Substitutions in a nanobody designed against Endonuclease VIII

Target, Endonuclease VIII from Gammaproteobacteria: MPEGPEIRRAADKLEAAIKGEPLTDAWFAFPQLQPYQSLLIGQRVTHIATRGKALLTHFSGGLTLYSHNQLYGVWRVVDAGEQPASNRVLRVRLQTARKAILLYSASDIEMLTAEQVAHHPFLLRVGQMCWI

Starting nanobody, numbered sequentially along the chain: QVQLQESGGGLVQPGGSLRLSCSASGSISSFLFMGWYRQALGKQRELVANIPDDGTVNYIDSVKGRFTISRDNAKNMVYLQMNSLKPEDTAVYFCNALSYSVSLHSRPYAYWGQGTQVTVSS

The two are predicted to dock like this:
């Protein structure tokens, strides 16, 4: 099953939904991520990169959200304010005035500084890290 | 407990300059990020600039070349030098700081100041 093109196509859909527009809300299920919620309001997603099966969601303030769907994670794109009915557990919501992106069921989610992206063990192993 | 206090706001003519200062007081002596956001009347707040402890600054495009962020870690201060001010820079400016995570079982905290008004009009 081709994995690289599918991951890039998924990242492209997420970018089309929210890239470049100010975030109006940010929500994380995991307590260790919740302190970042207020900082992200008023920032923008600048780019969503792929590394293997991982997504790197870059914010204008210099932080990066690392996520890996493994076998069970699913991203959805919805209209702003929409709350889809789902049996899956919501982990991430990033919202602009027009759209939101929602990550369900994933457990491998980290907030990284630029230094942490450069030295992340998984990202180094896949050999696809962008220089500079 | 950490408290952030902004100063240096005011009324200035277009083309003028202001320097905002923010002091952090309390039990935490260092921060991963310090920065400035602004919110114009009726608009969403936006990041203006931030500066991590490693010194790699970030600016939004509309202020590049006009604004300079700097920090003094010994004094727990962050500054925003605002030059060539324009009416669209009119907003309340908020200082913010993000603490370090000091262990695998601790998390950072985000701190916010009360804001200082900057008004650019003739």
């Amino acid at each position: 099953m081709p994995e690289g093109p599918e991951i890039r196509r998924a990242a492209d859909k997420l970018e089309a939904a929210i890239k470049g527009e100010p975030l109006t809300d940010a929500w994380f299920a995991f307590p260790q991520l919740q302190p970042y919620q207020s900082l992200l309001i008023g920032q923008r997603v600048t780019h969503i990169a792929t590394r293997g099966k991982a997504l790197l969601t870059h914010f204008s303030g210099g932080l990066t959200l690392y996520s890996h769907n493994q076998l069970y994670g699913v991203w959805r794109v919805v209209d702003a304010g929409e709350q889809p009915a789902s049996n899956r557990v919501l982990r991430v919501r990033l919202q602009t005035a027009r759209k939101a992106i929602l990550l369900y069921s994933a457990s491998d989610i980290e907030m990284l500084t630029a230094e942490q992206v450069a030295h992340h063990p998984f990202l180094l192993r896949v050999g696809q890290m962008c220089w500079i | 407990q950490v408290q952030l206090q902004e100063s240096g706001g005011g009324l200035v003519q277009p083309g003028g300059s202001l320097r905002l200062s923010c002091s952090a007081s309390g039990s935490i002596s260092s921060f991963l990020f310090m920065g400035w956001y602004r919110q114009a009347l009726g608009k969403q707040r936006e990041l203006v600039a931030n500066i991590p402890d490693d010194g790699t600054v970030n600016y939004i495009d509309s202020v590049k070349g006009r604004f300079t962020i700097s920090r003094d870690n010994a004094k727990n201060m962050v500054y925003l030098q605002m030059n060539s001010l324009k009416p669209e820079d009119t907003a309340v400016y908020f200082c913010n700081a993000l603490s370090y995570s000091v262990s695998l079982h601790s998390r950072p905290y985000a701190y916010w100041g009360q804001g200082t008004q900057v008004t650019v009009s003739s």

All structures and binding effects here are computed estimates that experiments would have to confirm.

Trial 1 puts alanine in place of Tyr109 in the binder's CDR3, and this is predicted to be very harmful. Tyr109 only grazes target Pro35, yet without it the model cannot place the nanobody with confidence. So slight a contact does not explain the loss; the ring may instead support the shape of the loop.

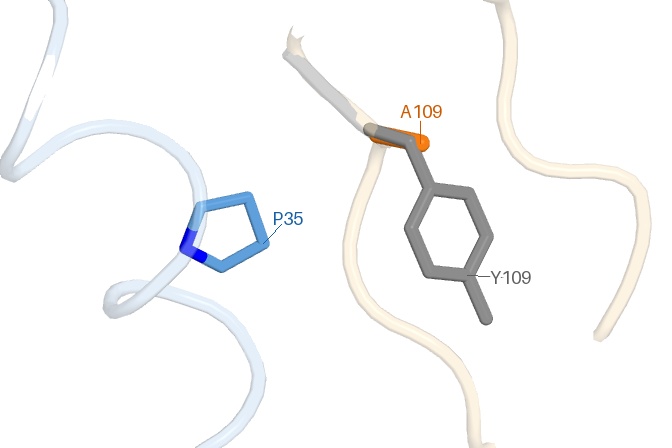
Alanine in place of Tyr109 near target Pro35, overlaid on the earlier pose, with the old side chain gray, the new one orange and the target blue. Only one of the repeated predictions is pictured each time, with dashes for its possible hydrogen bonds; the text goes by what most predictions agree on, which may be fewer bonds.

Trial 2 combines serine in place of Asn58 in CDR2 with tryptophan in place of Leu98 and valine in place of Pro108 in CDR3. By the model, the variant is far less likely to bind. In the starting design, Asn58 hydrogen-bonds to the backbone of target Gly61, Leu98 lies against target Tyr36 and Leu39, and Pro108 rests on target Pro35 and Tyr36. The variant has no reliable pose, and the blame cannot be divided among its substitutions.

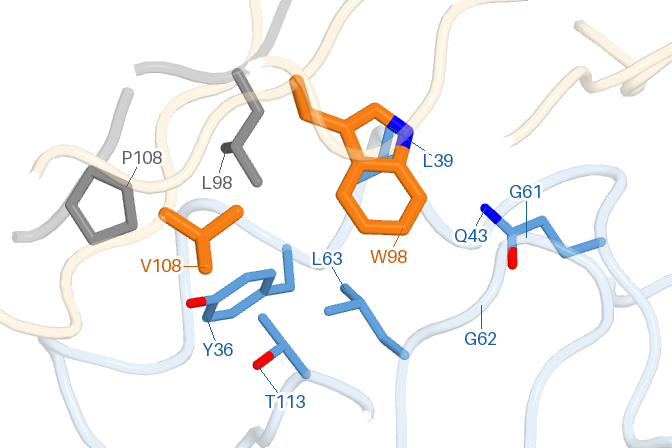
Tryptophan in place of Leu98 and valine in place of Pro108, with target residues including Tyr36, Leu39 and Leu63.

Trial 3 introduces tyrosine in place of Asn96, arginine in place of Leu98 and lysine in place of Pro108, all in CDR3. The set is predicted to be strongly harmful. Asn96 only brushes target Leu39, but the other two positions cover the largely nonpolar helical patch of target Pro35, Tyr36 and Leu39. Long, charged side chains plausibly suit that surface poorly, though no dependable complex emerges to show it.

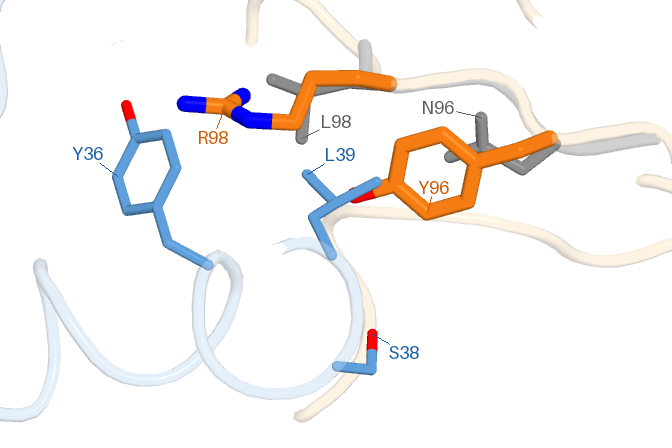
Arginine in place of Leu98 and tyrosine in place of Asn96, overlaid on the earlier pose beside target Tyr36, Ser38 and Leu39.

Trial 4 has serine in place of Asn50 in CDR2, phenylalanine in place of Leu98 and arginine in place of Pro108. The model makes binding much less likely. Like Asn58, Asn50 hydrogen-bonds to the backbone of target Gly61, and serine may be too short to reach it. However, both contacts with target Tyr36 are altered too, and the variant's placement is uncertain.

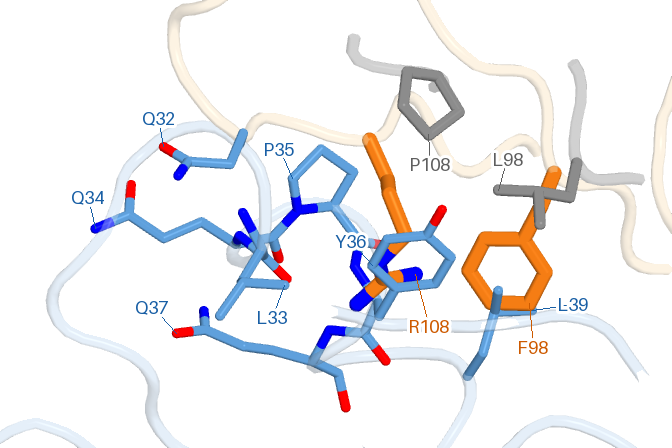
Arginine in place of Pro108 and phenylalanine in place of Leu98, overlaid on the earlier pose near target Pro35, Tyr36 and Leu39.

Trial 5 makes a single substitution, isoleucine in place of Leu98, which is predicted to be very harmful. Leucine fits against target Tyr36 and Leu39, whereas its isomer yields no trustworthy pose. The two are similarly hydrophobic, but isoleucine branches closer to the backbone, which suggests that shape matters here, for either the packing or the loop's conformation.

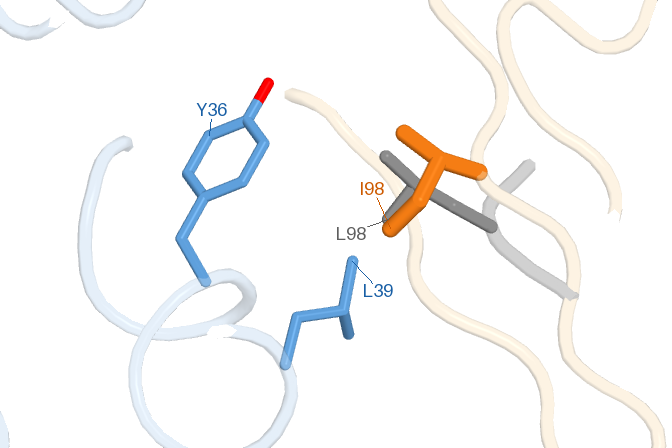
Isoleucine in place of Leu98, with target Tyr36 and Leu39.

Trial 6 uses phenylalanine in place of Leu32 in CDR1, aspartate in place of Asn58 and phenylalanine in place of Tyr109. This design is far less likely to bind, by the model. Phe32 keeps leucine's contact with target Thr113 and adds target Leu63, while Phe109 makes no lasting contact. Asp58 loses the hydrogen bond to target Gly61 and only skims target Arg44 and Ser60, perhaps because a carboxylate cannot donate a hydrogen bond as an amide can.

The whole nanobody also shifts. Its Phe33 moves from target Leu63 to Gly61, and its Leu47 pairs with the backbone of target Ile41 instead of Gly42. Binder Gln44 gains a hydrogen bond to the backbone of target Thr24, while binder Arg45 loses one to that of target Ser38.

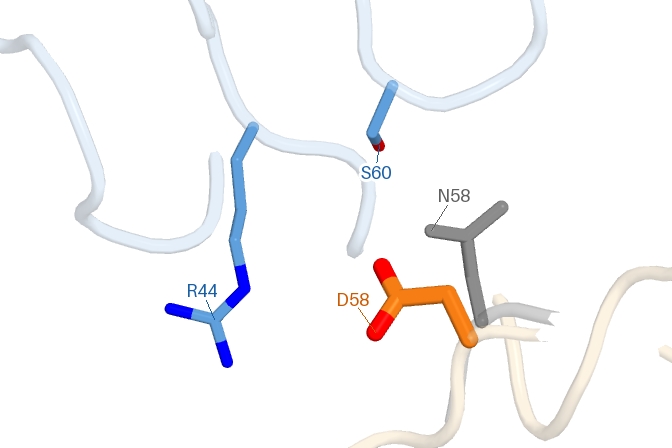
Aspartate in place of Asn58 near target Arg44 and Ser60, with the old binder overlaid on the new pose.

Trial 7 brings methionine in place of Leu32, tyrosine in place of Leu98 and leucine in place of Tyr109. Together they are predicted to be highly harmful. The original leucines meet target Thr113 and the Tyr36 and Leu39 pair, respectively, and the new contacts cannot be read with confidence. Losing Leu98 or Tyr109 could be enough, as both are sensitive when changed alone.

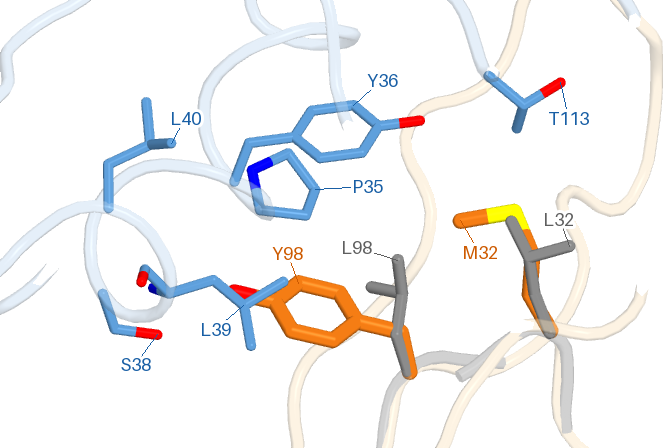
Tyrosine in place of Leu98 and methionine in place of Leu32, overlaid on the earlier pose near target Tyr36, Leu39 and Thr113.

Trial 8 sets leucine in place of Asn96, isoleucine in place of Leu98 and isoleucine in place of Tyr109. Modelled binding becomes much less likely. The old residues lie by target Pro35, Tyr36 and Leu39, and the variant finds no convincing pose. The two additional aliphatic side chains do not rescue Ile98.

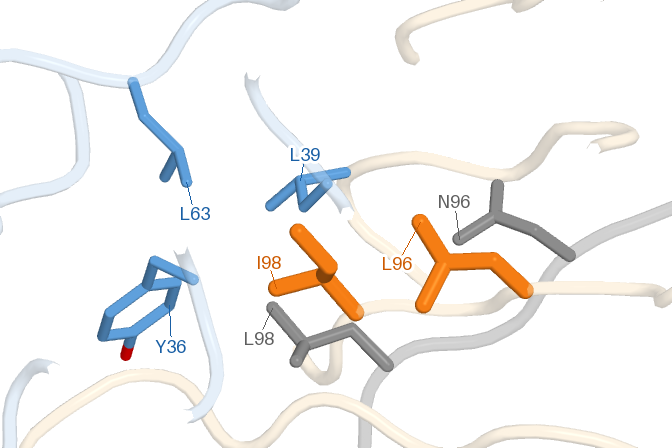
Isoleucine in place of Leu98 and leucine in place of Asn96, with target Tyr36, Leu39 and Leu63.

Trial 9 takes valine in place of Leu32, serine in place of Asn58 and phenylalanine in place of Tyr109. The combination is predicted to be very harmful. It shortens the side chains that reach target Thr113 and Gly61 and removes a hydroxyl from CDR3. Even with Leu98 intact, the model cannot settle on a complex, so the sensitivity extends beyond that residue.

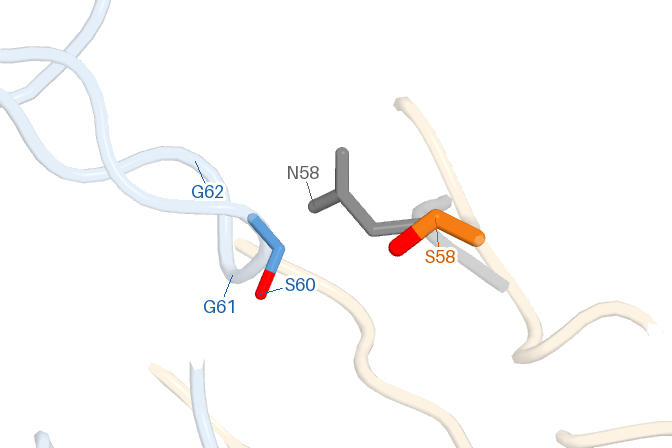
Serine in place of Asn58, with target Ser60, Gly61 and Gly62.

Trial 10 puts threonine in place of Ala110 in CDR3, and this is predicted to be helpful. Alanine makes only glancing contact with target Pro35, Ser38 and Leu39, whereas threonine hydrogen-bonds to the backbone of Pro35. Its hydroxyl probably supplies a polar anchor beside the nonpolar patch. This variant replaces the starting nanobody as the best design so far.

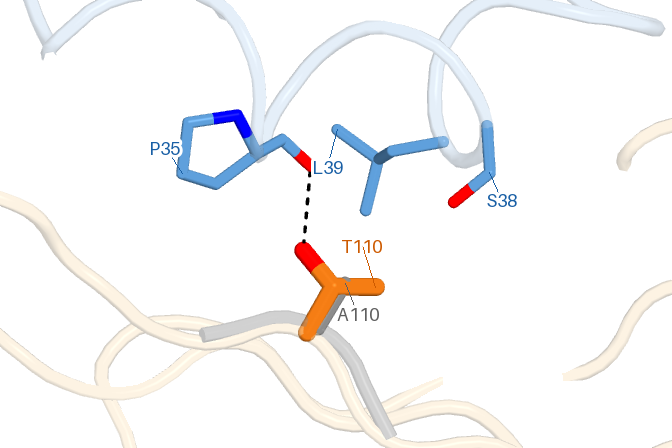
Threonine in place of Ala110, with target Pro35, Ser38 and Leu39.

Trial 11 adds isoleucine in place of Leu32 and isoleucine in place of Phe33 in CDR1, with leucine in place of Arg107 in CDR3. By the model, the result is more likely to bind than the best design so far. Ile32 touches target Thr113 more lightly than leucine does, and Ile33 keeps the contact with target Leu63. Arg107 rests on target Pro35, while Leu107 lies against target Gln32. A compact, uncharged side chain may suit this helix better, but no substitution is isolated. All three are carried forward with Thr110.

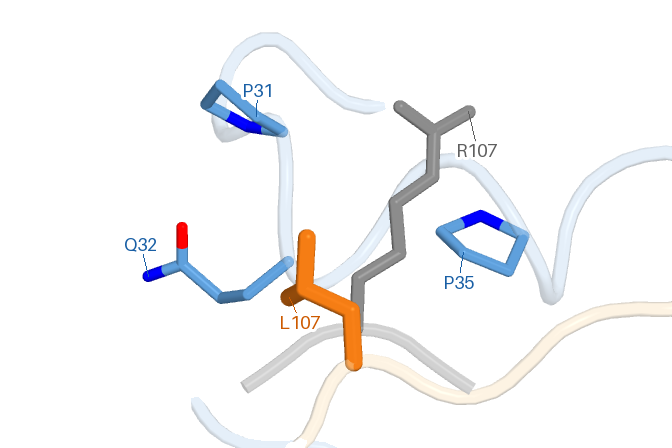
Leucine in place of Arg107, with target Pro31, Gln32 and Pro35.

Trial 12 tries lysine in place of Ser30 in CDR1, which is predicted to be harmless, with no gain. Neither side chain holds a contact with the target, so the added length and charge probably lie outside the interface. Ser30 stays.

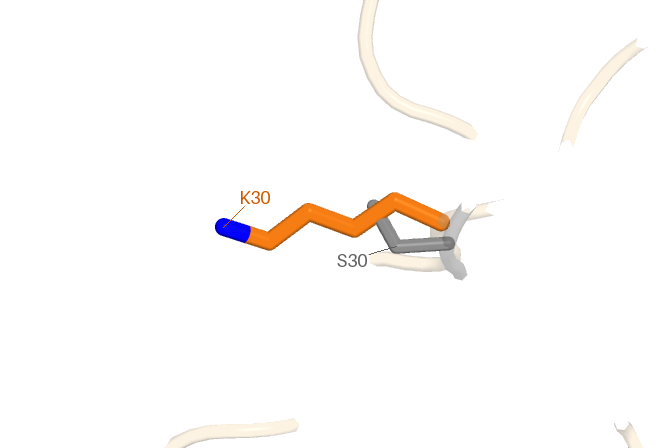
Lysine in place of Ser30, with no target residue close enough to draw.

Trial 13 introduces tyrosine in place of Pro108. The design is less likely to bind, by the model, though the drop is milder than the earlier ones. Proline sits against both Pro35 and Tyr36 of the target, and tyrosine keeps only Tyr36. The lost contact, or the loss of proline's restraint on the loop, may account for the cost. Pro108 is retained.

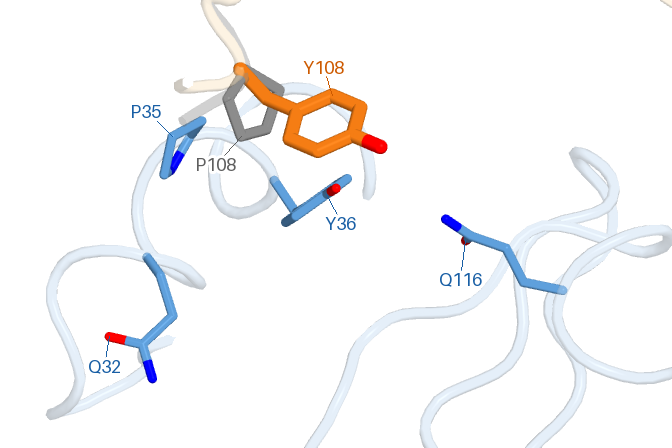
Tyrosine in place of Pro108, with target Gln32, Pro35, Tyr36 and Gln116.

Trial 14 combines isoleucine in place of Val57 in CDR2 with aspartate in place of Ser106 and alanine in place of Tyr109 in CDR3. The set is predicted to be harmless but no better, and is not kept. Positions 57 and 106 have no persistent target contact before or after, and Ala109 grazes target Pro35 as tyrosine does. The same alanine is predicted to be very harmful in trial 1, so its effect depends on the surrounding sequence. The neighbouring Thr110 may now steady the loop, although any of the other differences could contribute.

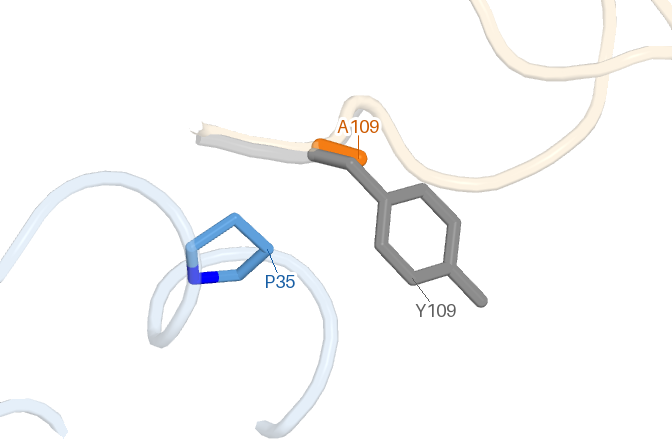
Alanine in place of Tyr109, with target Pro35.

Trial 15 has asparagine in place of Asp54 and serine in place of Asn58 in CDR2, plus serine in place of Thr110. These are predicted to be strongly harmful. Position 54 loses its faint contact with target Ala114 and Glu115. Ser58 gives up the hydrogen bond to target Gly61 and merely brushes it and Ser60. Ser110 bonds to target Ser38 rather than to the Pro35 backbone. Elsewhere, binder Ile33 comes away from target Leu63, and binder Arg45 from target Ile41. Losing the anchors on the target's backbone may loosen the wider interface, but the individual effects cannot be separated.

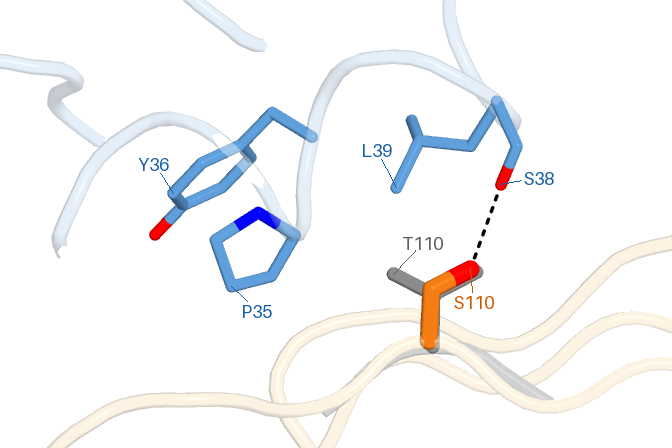
Serine in place of Thr110, with target Pro35, Tyr36, Ser38 and Leu39.

The best design overall comes from trial 11. It carries Ile32, Ile33, Leu107 and Thr110, and by the model it is more likely to bind than the starting nanobody.

Final sequence: QVQLQESGGGLVQPGGSLRLSCSASGSISSFIIMGWYRQALGKQRELVANIPDDGTVNYIDSVKGRFTISRDNAKNMVYLQMNSLKPEDTAVYFCNALSYSVSLHSLPYTYWGQGTQVTVSS

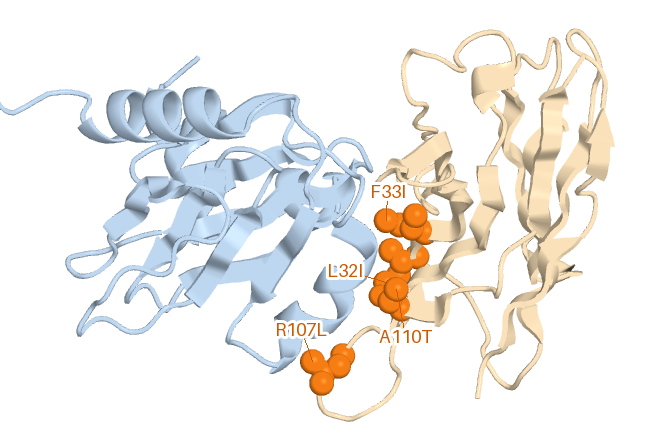
The whole final complex, with the target pale blue, the binder pale orange and the side chains that differ from the start as orange spheres.

Against this target, the predictions favor a CDR3 that fits the helical surface closely: leucine at 98 on target Tyr36, proline at 108 on target Pro35 and Tyr36, and threonine at 110 bonded to the Pro35 backbone. They also favor, as a group, aliphatic residues at 32, 33 and 107, with Ile33 on target Leu63 and Leu107 on target Gln32. In CDR2, they favor keeping the amides of Asn50 and Asn58 bonded to the backbone of target Gly61, although neither is varied alone.

The framework, untested here, supplies much of the remaining modelled interface. Binder Tyr37 hydrogen-bonds to target Leu39 and Gln43, and binder Arg45 and Trp112 to target Ser38. Binder Leu47 pairs backbones with target Gly42, and binder Gln44 rests on target Thr24.

The predictions argue against replacing Leu98, even with isoleucine, against tyrosine at 108, and against combinations that put serine or aspartate at 58 or positive charges at 98 and 108. Substitutions away from the target, at 30, 57 and 106, show no predicted gain. A residue with little contact, such as Tyr109, can still matter in one sequence and be dispensable in another.